Designing a minibinder for Paenibacillus UspA

A strand's edge offers backbone hydrogen bonds only to a partner that lines up with it, while the neighbouring side chains must also fit together. That is the problem posed by this site on the universal stress protein UspA, where a largely hydrophobic strand lies beside helices and lysine-bearing loops. All structures and binding outcomes here are computed, not measured.

Target: MLFSHIIVAYDGSLSAVKALDTAIALVENKQAEKISIVHVYSVPYMAIADSIVTVPNSVQQEWLERAQSLLADAGKKTEQLPYANTVILEGSPAEAILQYADHNGGDLIVIGSRGLGGLREFMMGSVSHNIAQHAKIPVLIIK

Starting binder: MVKSIELFLKDGNAIVRVTYEDDDDDDDDDEIEIFFPLKKKKDGKTFKPRKVNPGEDFSPDEIVKKAYDFYNEYVN

The binder lays its third strand along target residues Val139 to Lys143 and rests its helix near target Leu26. Each step makes substitutions in the reference, meaning the best binder so far.

Would Ile32Leu + Phe35Tyr be expected to raise or lower binding relative to the starting reference?

Prediction: Neither, most likely. Leu32, like isoleucine, packs against target Leu140 and Ile142. Tyr35 keeps the ring contacts with target Ala132 and Ile141 and the backbone hydrogen bond to Val139. These conservative swaps are not carried forward.

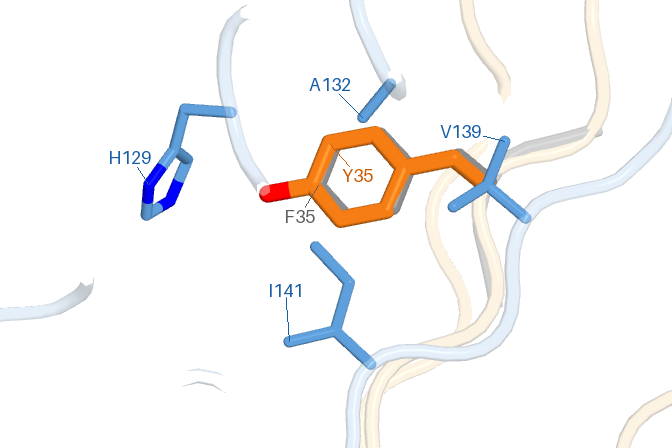
Phe35Tyr near target Ala132, Val139 and Ile141, with the old side chain gray, the new one orange and target residues blue. In every panel, a dashed line is a polar contact in that particular model; the discussion ignores those that don't recur across predictions.

Should Ile32Leu + Ile34Leu be considered a downgrade?

Prediction: No, essentially a lateral move. Both strand positions stay hydrophobic and still meet target Leu140. In the binder helix, Val64 also reaches target Leu140 and Tyr68 reaches target Phe3, without evident benefit. The reference stands.

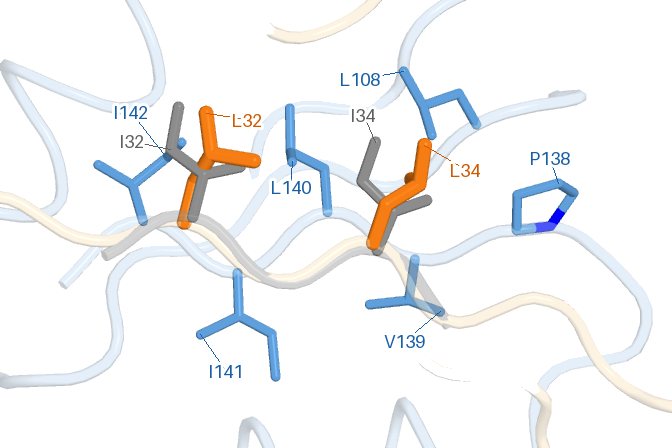
Ile32Leu + Ile34Leu beside target Leu140 and Ile142.

Does Ile34Lys + Phe36Leu improve binding?

Prediction: No, it declines sharply, and the binder cannot be placed reliably. In the reference, Ile34 covers target Leu140 and Phe36 covers target Pro138. A charge on that nonpolar surface is plausibly costly, though losing the ring may matter too.

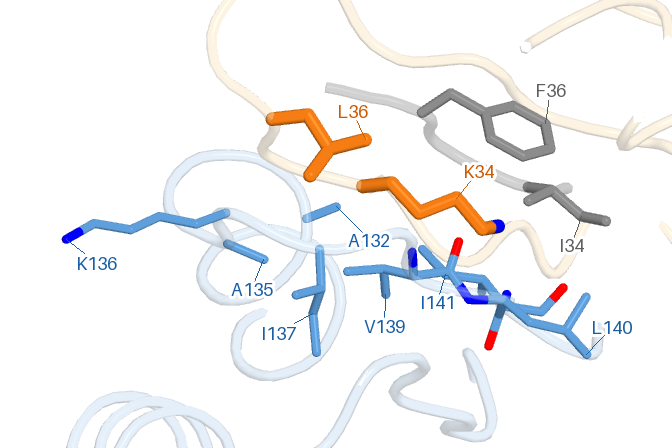
Ile34Lys + Phe36Leu laid onto the reference pose, near target Ile137, Val139 and Leu140.

Does Glu33Asp + Val64Ala raise, lower or preserve binding?

Prediction: Lowers it greatly, leaving the pose uncertain. Glu33 makes a backbone hydrogen bond to target Ile141 and a salt bridge to Lys143, while Val64 touches target Leu26. Both side chains shrink, and aspartate favors strands less, so either substitution could be responsible.

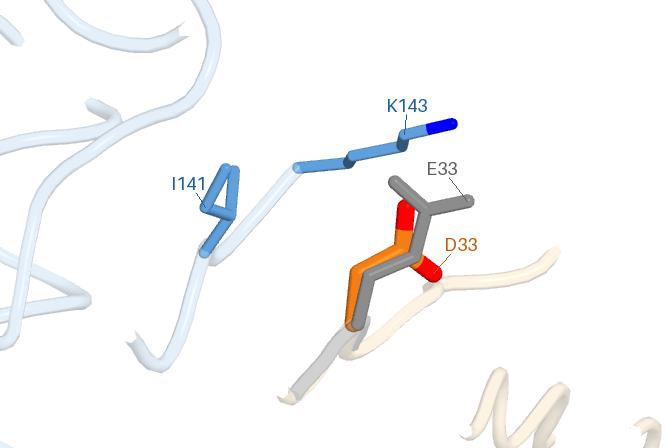
Glu33Asp beside target Ile141 and Lys143.

What does Pro37Phe + Pro60Thr do to binding?

Prediction: Decline. It is large, and no dependable pose emerges. Pro37 sits in a binder loop against target Lys136, Ile137 and Pro138, and Pro60 in the helix meets target Thr22. Prolines restrict the backbone, so replacing both may disturb shape as well as packing.

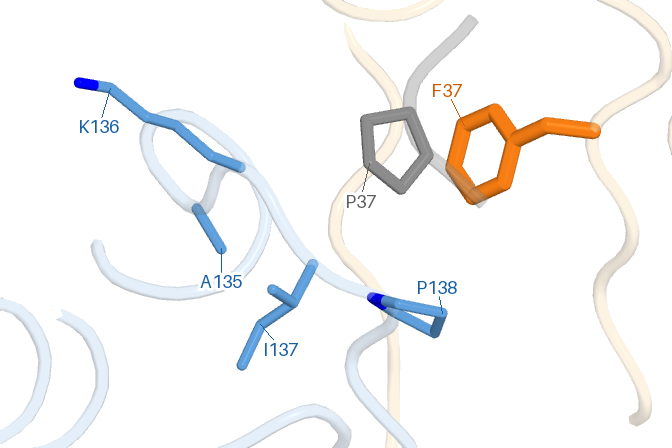
Pro37Phe laid onto the reference pose, near target Lys136, Ile137 and Pro138.

Would Pro60Thr + Asp61Ile be expected to raise or lower binding?

Prediction: Lower it, most likely, and the placement is again doubtful. Asp61 lies against target Ala25, Leu26 and Asn29, hydrogen bonding to the last. Isoleucine's side chain cannot make that bond, although the repeated Pro60Thr is also suspect.

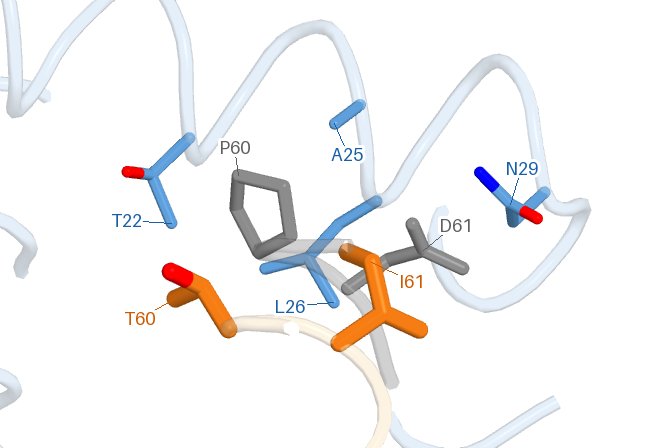
Pro60Thr + Asp61Ile beside target Thr22, Ala25, Leu26 and Asn29.

Is Asp30Gln + Asp61Tyr a downgrade?

Prediction: Yes. Strand position 30 only grazes target Lys18, and as glutamine also Lys143. Tyr61 keeps target Leu26 and Asn29 and adds Gln31, but loses Ala25 and the hydrogen bond. Binder Tyr68 gains target Phe3. The extra packing may not repay the lost polar interaction.

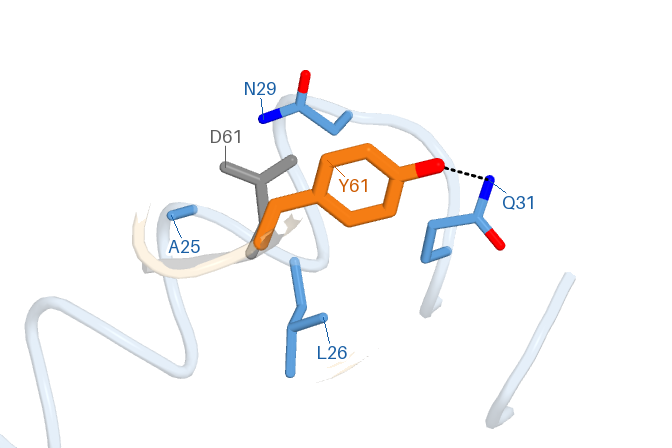
Asp61Tyr among target Ala25, Leu26, Asn29 and Gln31.

Does Asp24Ser + Ile32Phe bind better than the reference?

Prediction: No, binding declines. Loop position 24 gives up faint contacts with target Leu14 and Lys18, while Phe32 still meets target Leu140 and Ile142. The ring may fit less comfortably there, but the contacts do not settle the cause.

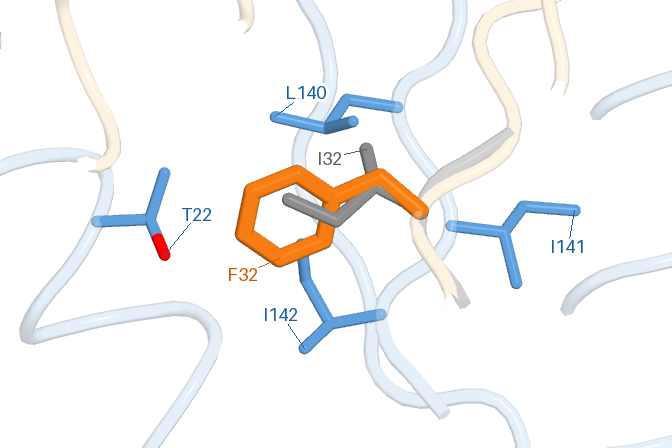
Ile32Phe near target Thr22, Leu140 and Ile142.

Does Phe35Leu + Val64Leu raise, lower or preserve binding?

Prediction: Lowers it by a wide margin, with no trustworthy pose. Leucine removes the ring lying on target Ala132 and Ile141, and enlarges the side chain facing target Leu26. Both positions remain hydrophobic, which suggests that shape matters at one or both.

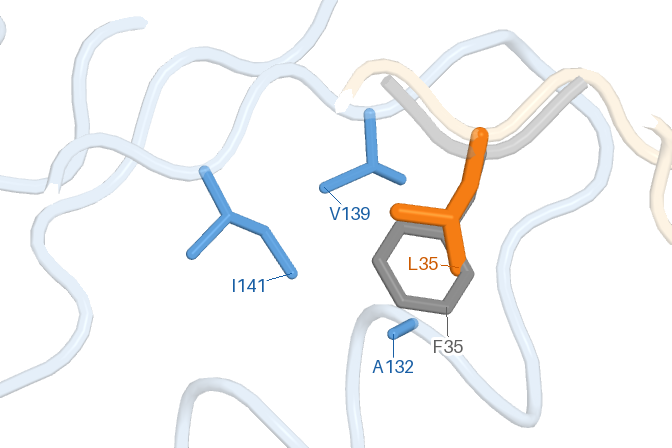
Phe35Leu beside target Ala132, Val139 and Ile141.

What verdict describes the binding effect of Asp11Asn + Ile32Leu?

Prediction: Improvement. Asp11, in a binder loop, has no lasting target contact, whereas neutral Asn11 brushes target Gln133. Leu32 keeps target Leu140 and Ile142. Since Ile32Leu appears in two earlier ties, Asn11 may be contributing, but it is never tested alone. Both substitutions enter the reference.

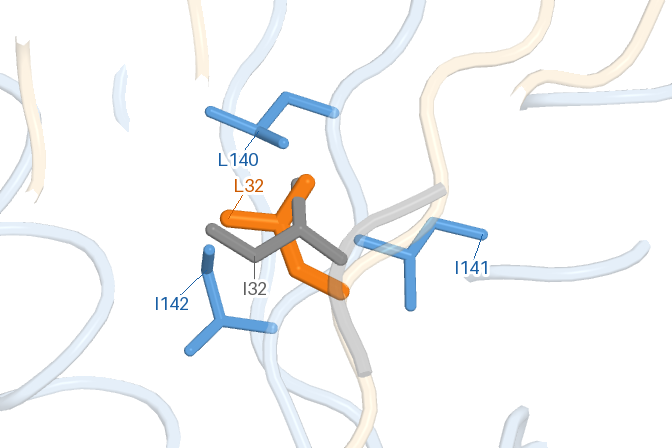
Ile32Leu beside target Leu140, Ile141 and Ile142.

Against this new reference, would Glu31Val + Ile34Leu raise or lower binding?

Prediction: Lower it, most likely. Val31 retains the packing and backbone hydrogen bond with target Lys143, Leu34 stays on target Leu140, and binder Val64 also reaches Leu140. Because Ile34Leu was tolerated earlier, losing a negative charge near the lysine is a plausible cause.

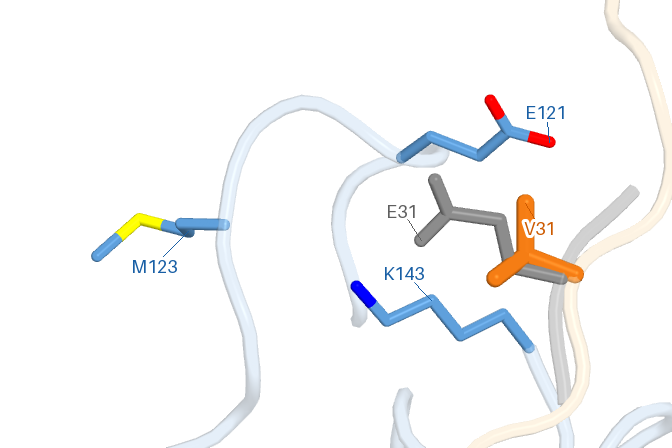
Glu31Val near target Glu121, Met123 and Lys143.

Should Glu31Val + Phe36Val count as a downgrade?

Prediction: Yes, a severe one, with no convincing placement. Beyond removing the same glutamate beside target Lys143, it strips the ring from target Pro138. The steeper fall than in the previous step points toward Phe36, as aromatic rings pack well against proline.

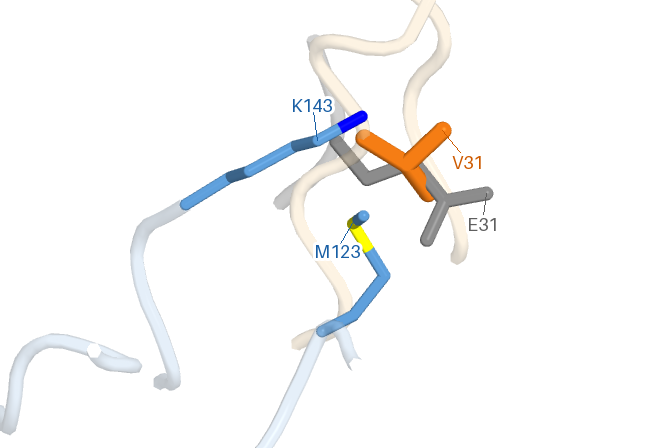
Glu31Val laid onto the reference pose, near target Met123 and Lys143.

Is binding improved by Glu33Met + Pro60Ala?

Prediction: No, it declines. Met33 keeps the backbone bond to target Ile141 and adds packing with target Met124, while Ala60 still touches target Thr22. These contacts do not explain the loss, and Glu33 shows no salt bridge in this reference.

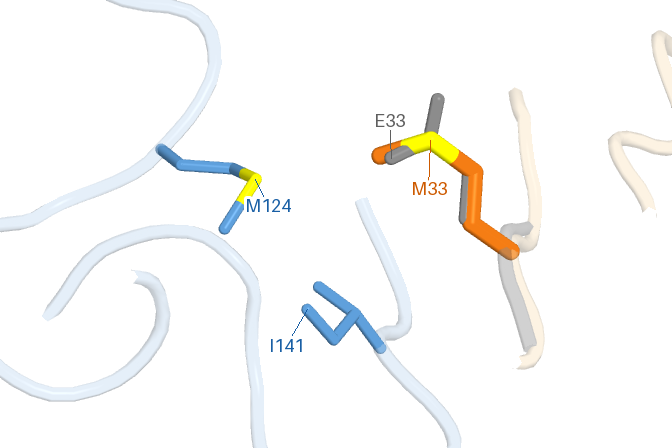
Glu33Met beside target Met124 and Ile141.

Does Asp25Asn + Leu32Trp raise, lower or preserve binding?

Prediction: Lowers it. Loop position 25 stays clear of the target either way. Trp32 keeps target Leu140 and Ile142 and extends to Thr22. Together with the phenylalanine result, this suggests that position 32 suits an aliphatic side chain better than a bulky ring.

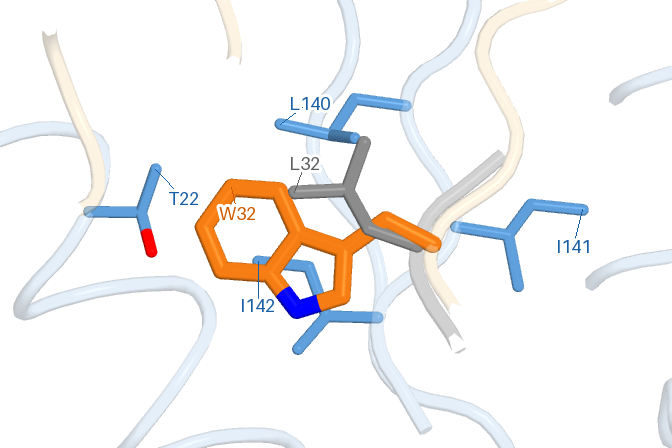
Leu32Trp near target Thr22, Leu140 and Ile142.

How does Asp30Lys + Val64Phe affect binding?

Prediction: Decline. The drop is steep and the pose unresolved. Lys30 puts a positive charge where aspartate skims target Lys18, and Phe64 puts a large ring where valine meets target Leu26. Repulsion, crowding or both could be at work.

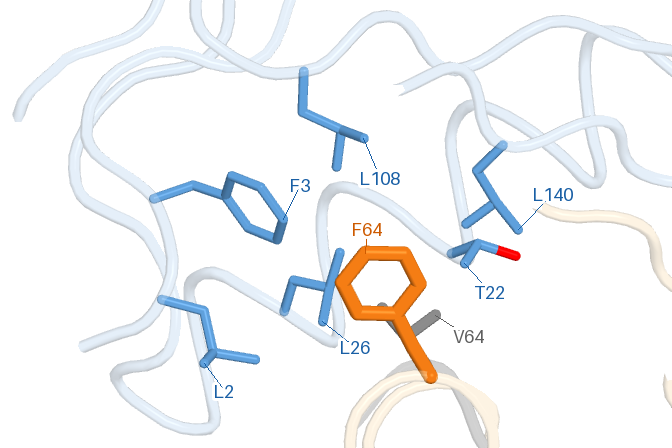
Val64Phe among target Phe3, Leu26, Leu108 and Leu140.

Would Phe35Tyr + Ile63Arg be expected to raise or lower binding?

Prediction: Raise it, most likely. Tyr35 preserves the contacts with target Ala132, Ile141 and Val139. Helix position 63 has no persistent target contact before or after, and binder Pro60 loses target Thr22. The contacts leave the gain unexplained, and Phe35Tyr was earlier part of a tie. Both substitutions enter the reference.

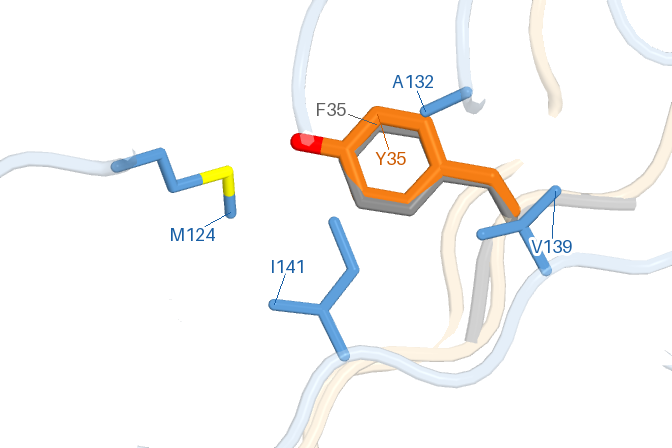
Phe35Tyr near target Met124, Ala132, Val139 and Ile141.

Is Glu33Tyr + Val64Asn a downgrade from that reference?

Prediction: Yes, a large one, without a reliable pose. Glu33 pairs through its backbone with target Ile141, and Val64 now touches target Leu26 and Leu140. A polar amide probably suits those leucines poorly, though Tyr33 may share the blame.

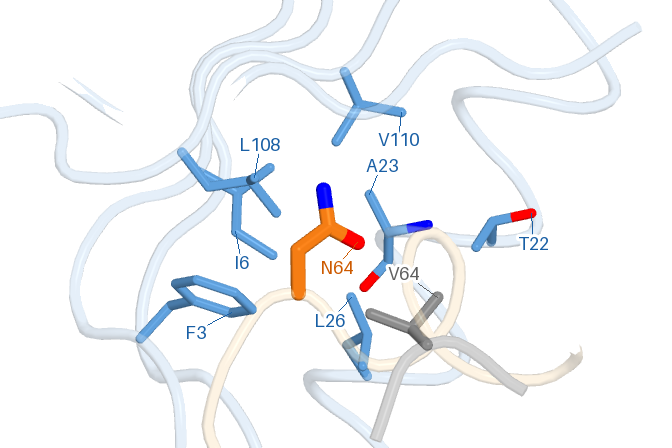
Val64Asn laid onto the reference pose, near target Phe3, Thr22, Leu26 and Leu108.

The best design overall carries Asp11Asn + Ile32Leu + Phe35Tyr + Ile63Arg. It is predicted to bind far better than the start, with a confidently modelled interface.

Final binder: MVKSIELFLKNGNAIVRVTYEDDDDDDDDDELEIYFPLKKKKDGKTFKPRKVNPGEDFSPDERVKKAYDFYNEYVN

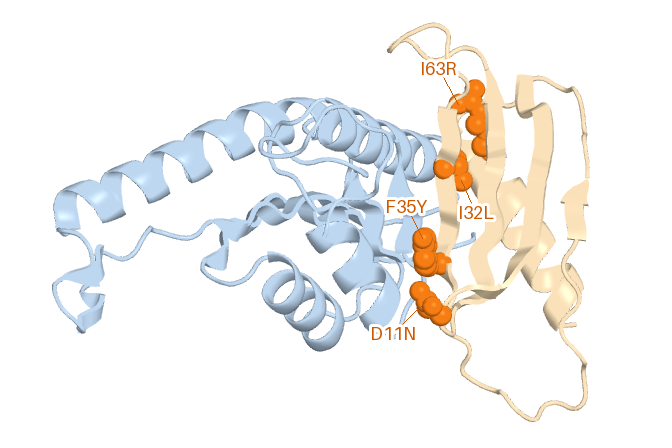
The final complex, with the target pale blue, the binder pale orange and side chains that differ from the start as orange spheres.

The predictions favor a binder strand whose positions 31, 33 and 35 make backbone hydrogen bonds to target Lys143, Ile141 and Val139, with glutamate kept at 31 and 33. They favor leucine or isoleucine at 32 and 34 over target Leu140, an aromatic ring at 35 against target Ala132 and Ile141, and Phe36 and Pro37 against target Pro138.

In the binder helix, they favor keeping Pro60, Asp61 for its hydrogen bond to target Asn29, and Val64 against target Leu26 and Leu140. Binder Lys65 and Tyr68 cover target Leu2 but are never varied. Asn11 and Arg63 accompany the predicted gains for unclear reasons.

The substitutions to avoid appear to be bulky rings at 32, a charge at 34, loss of the rings at 35 and 36, and any change of size or polarity at 64, where all four replacements accompany large predicted losses. Because every step pairs two substitutions, these preferences remain inferences.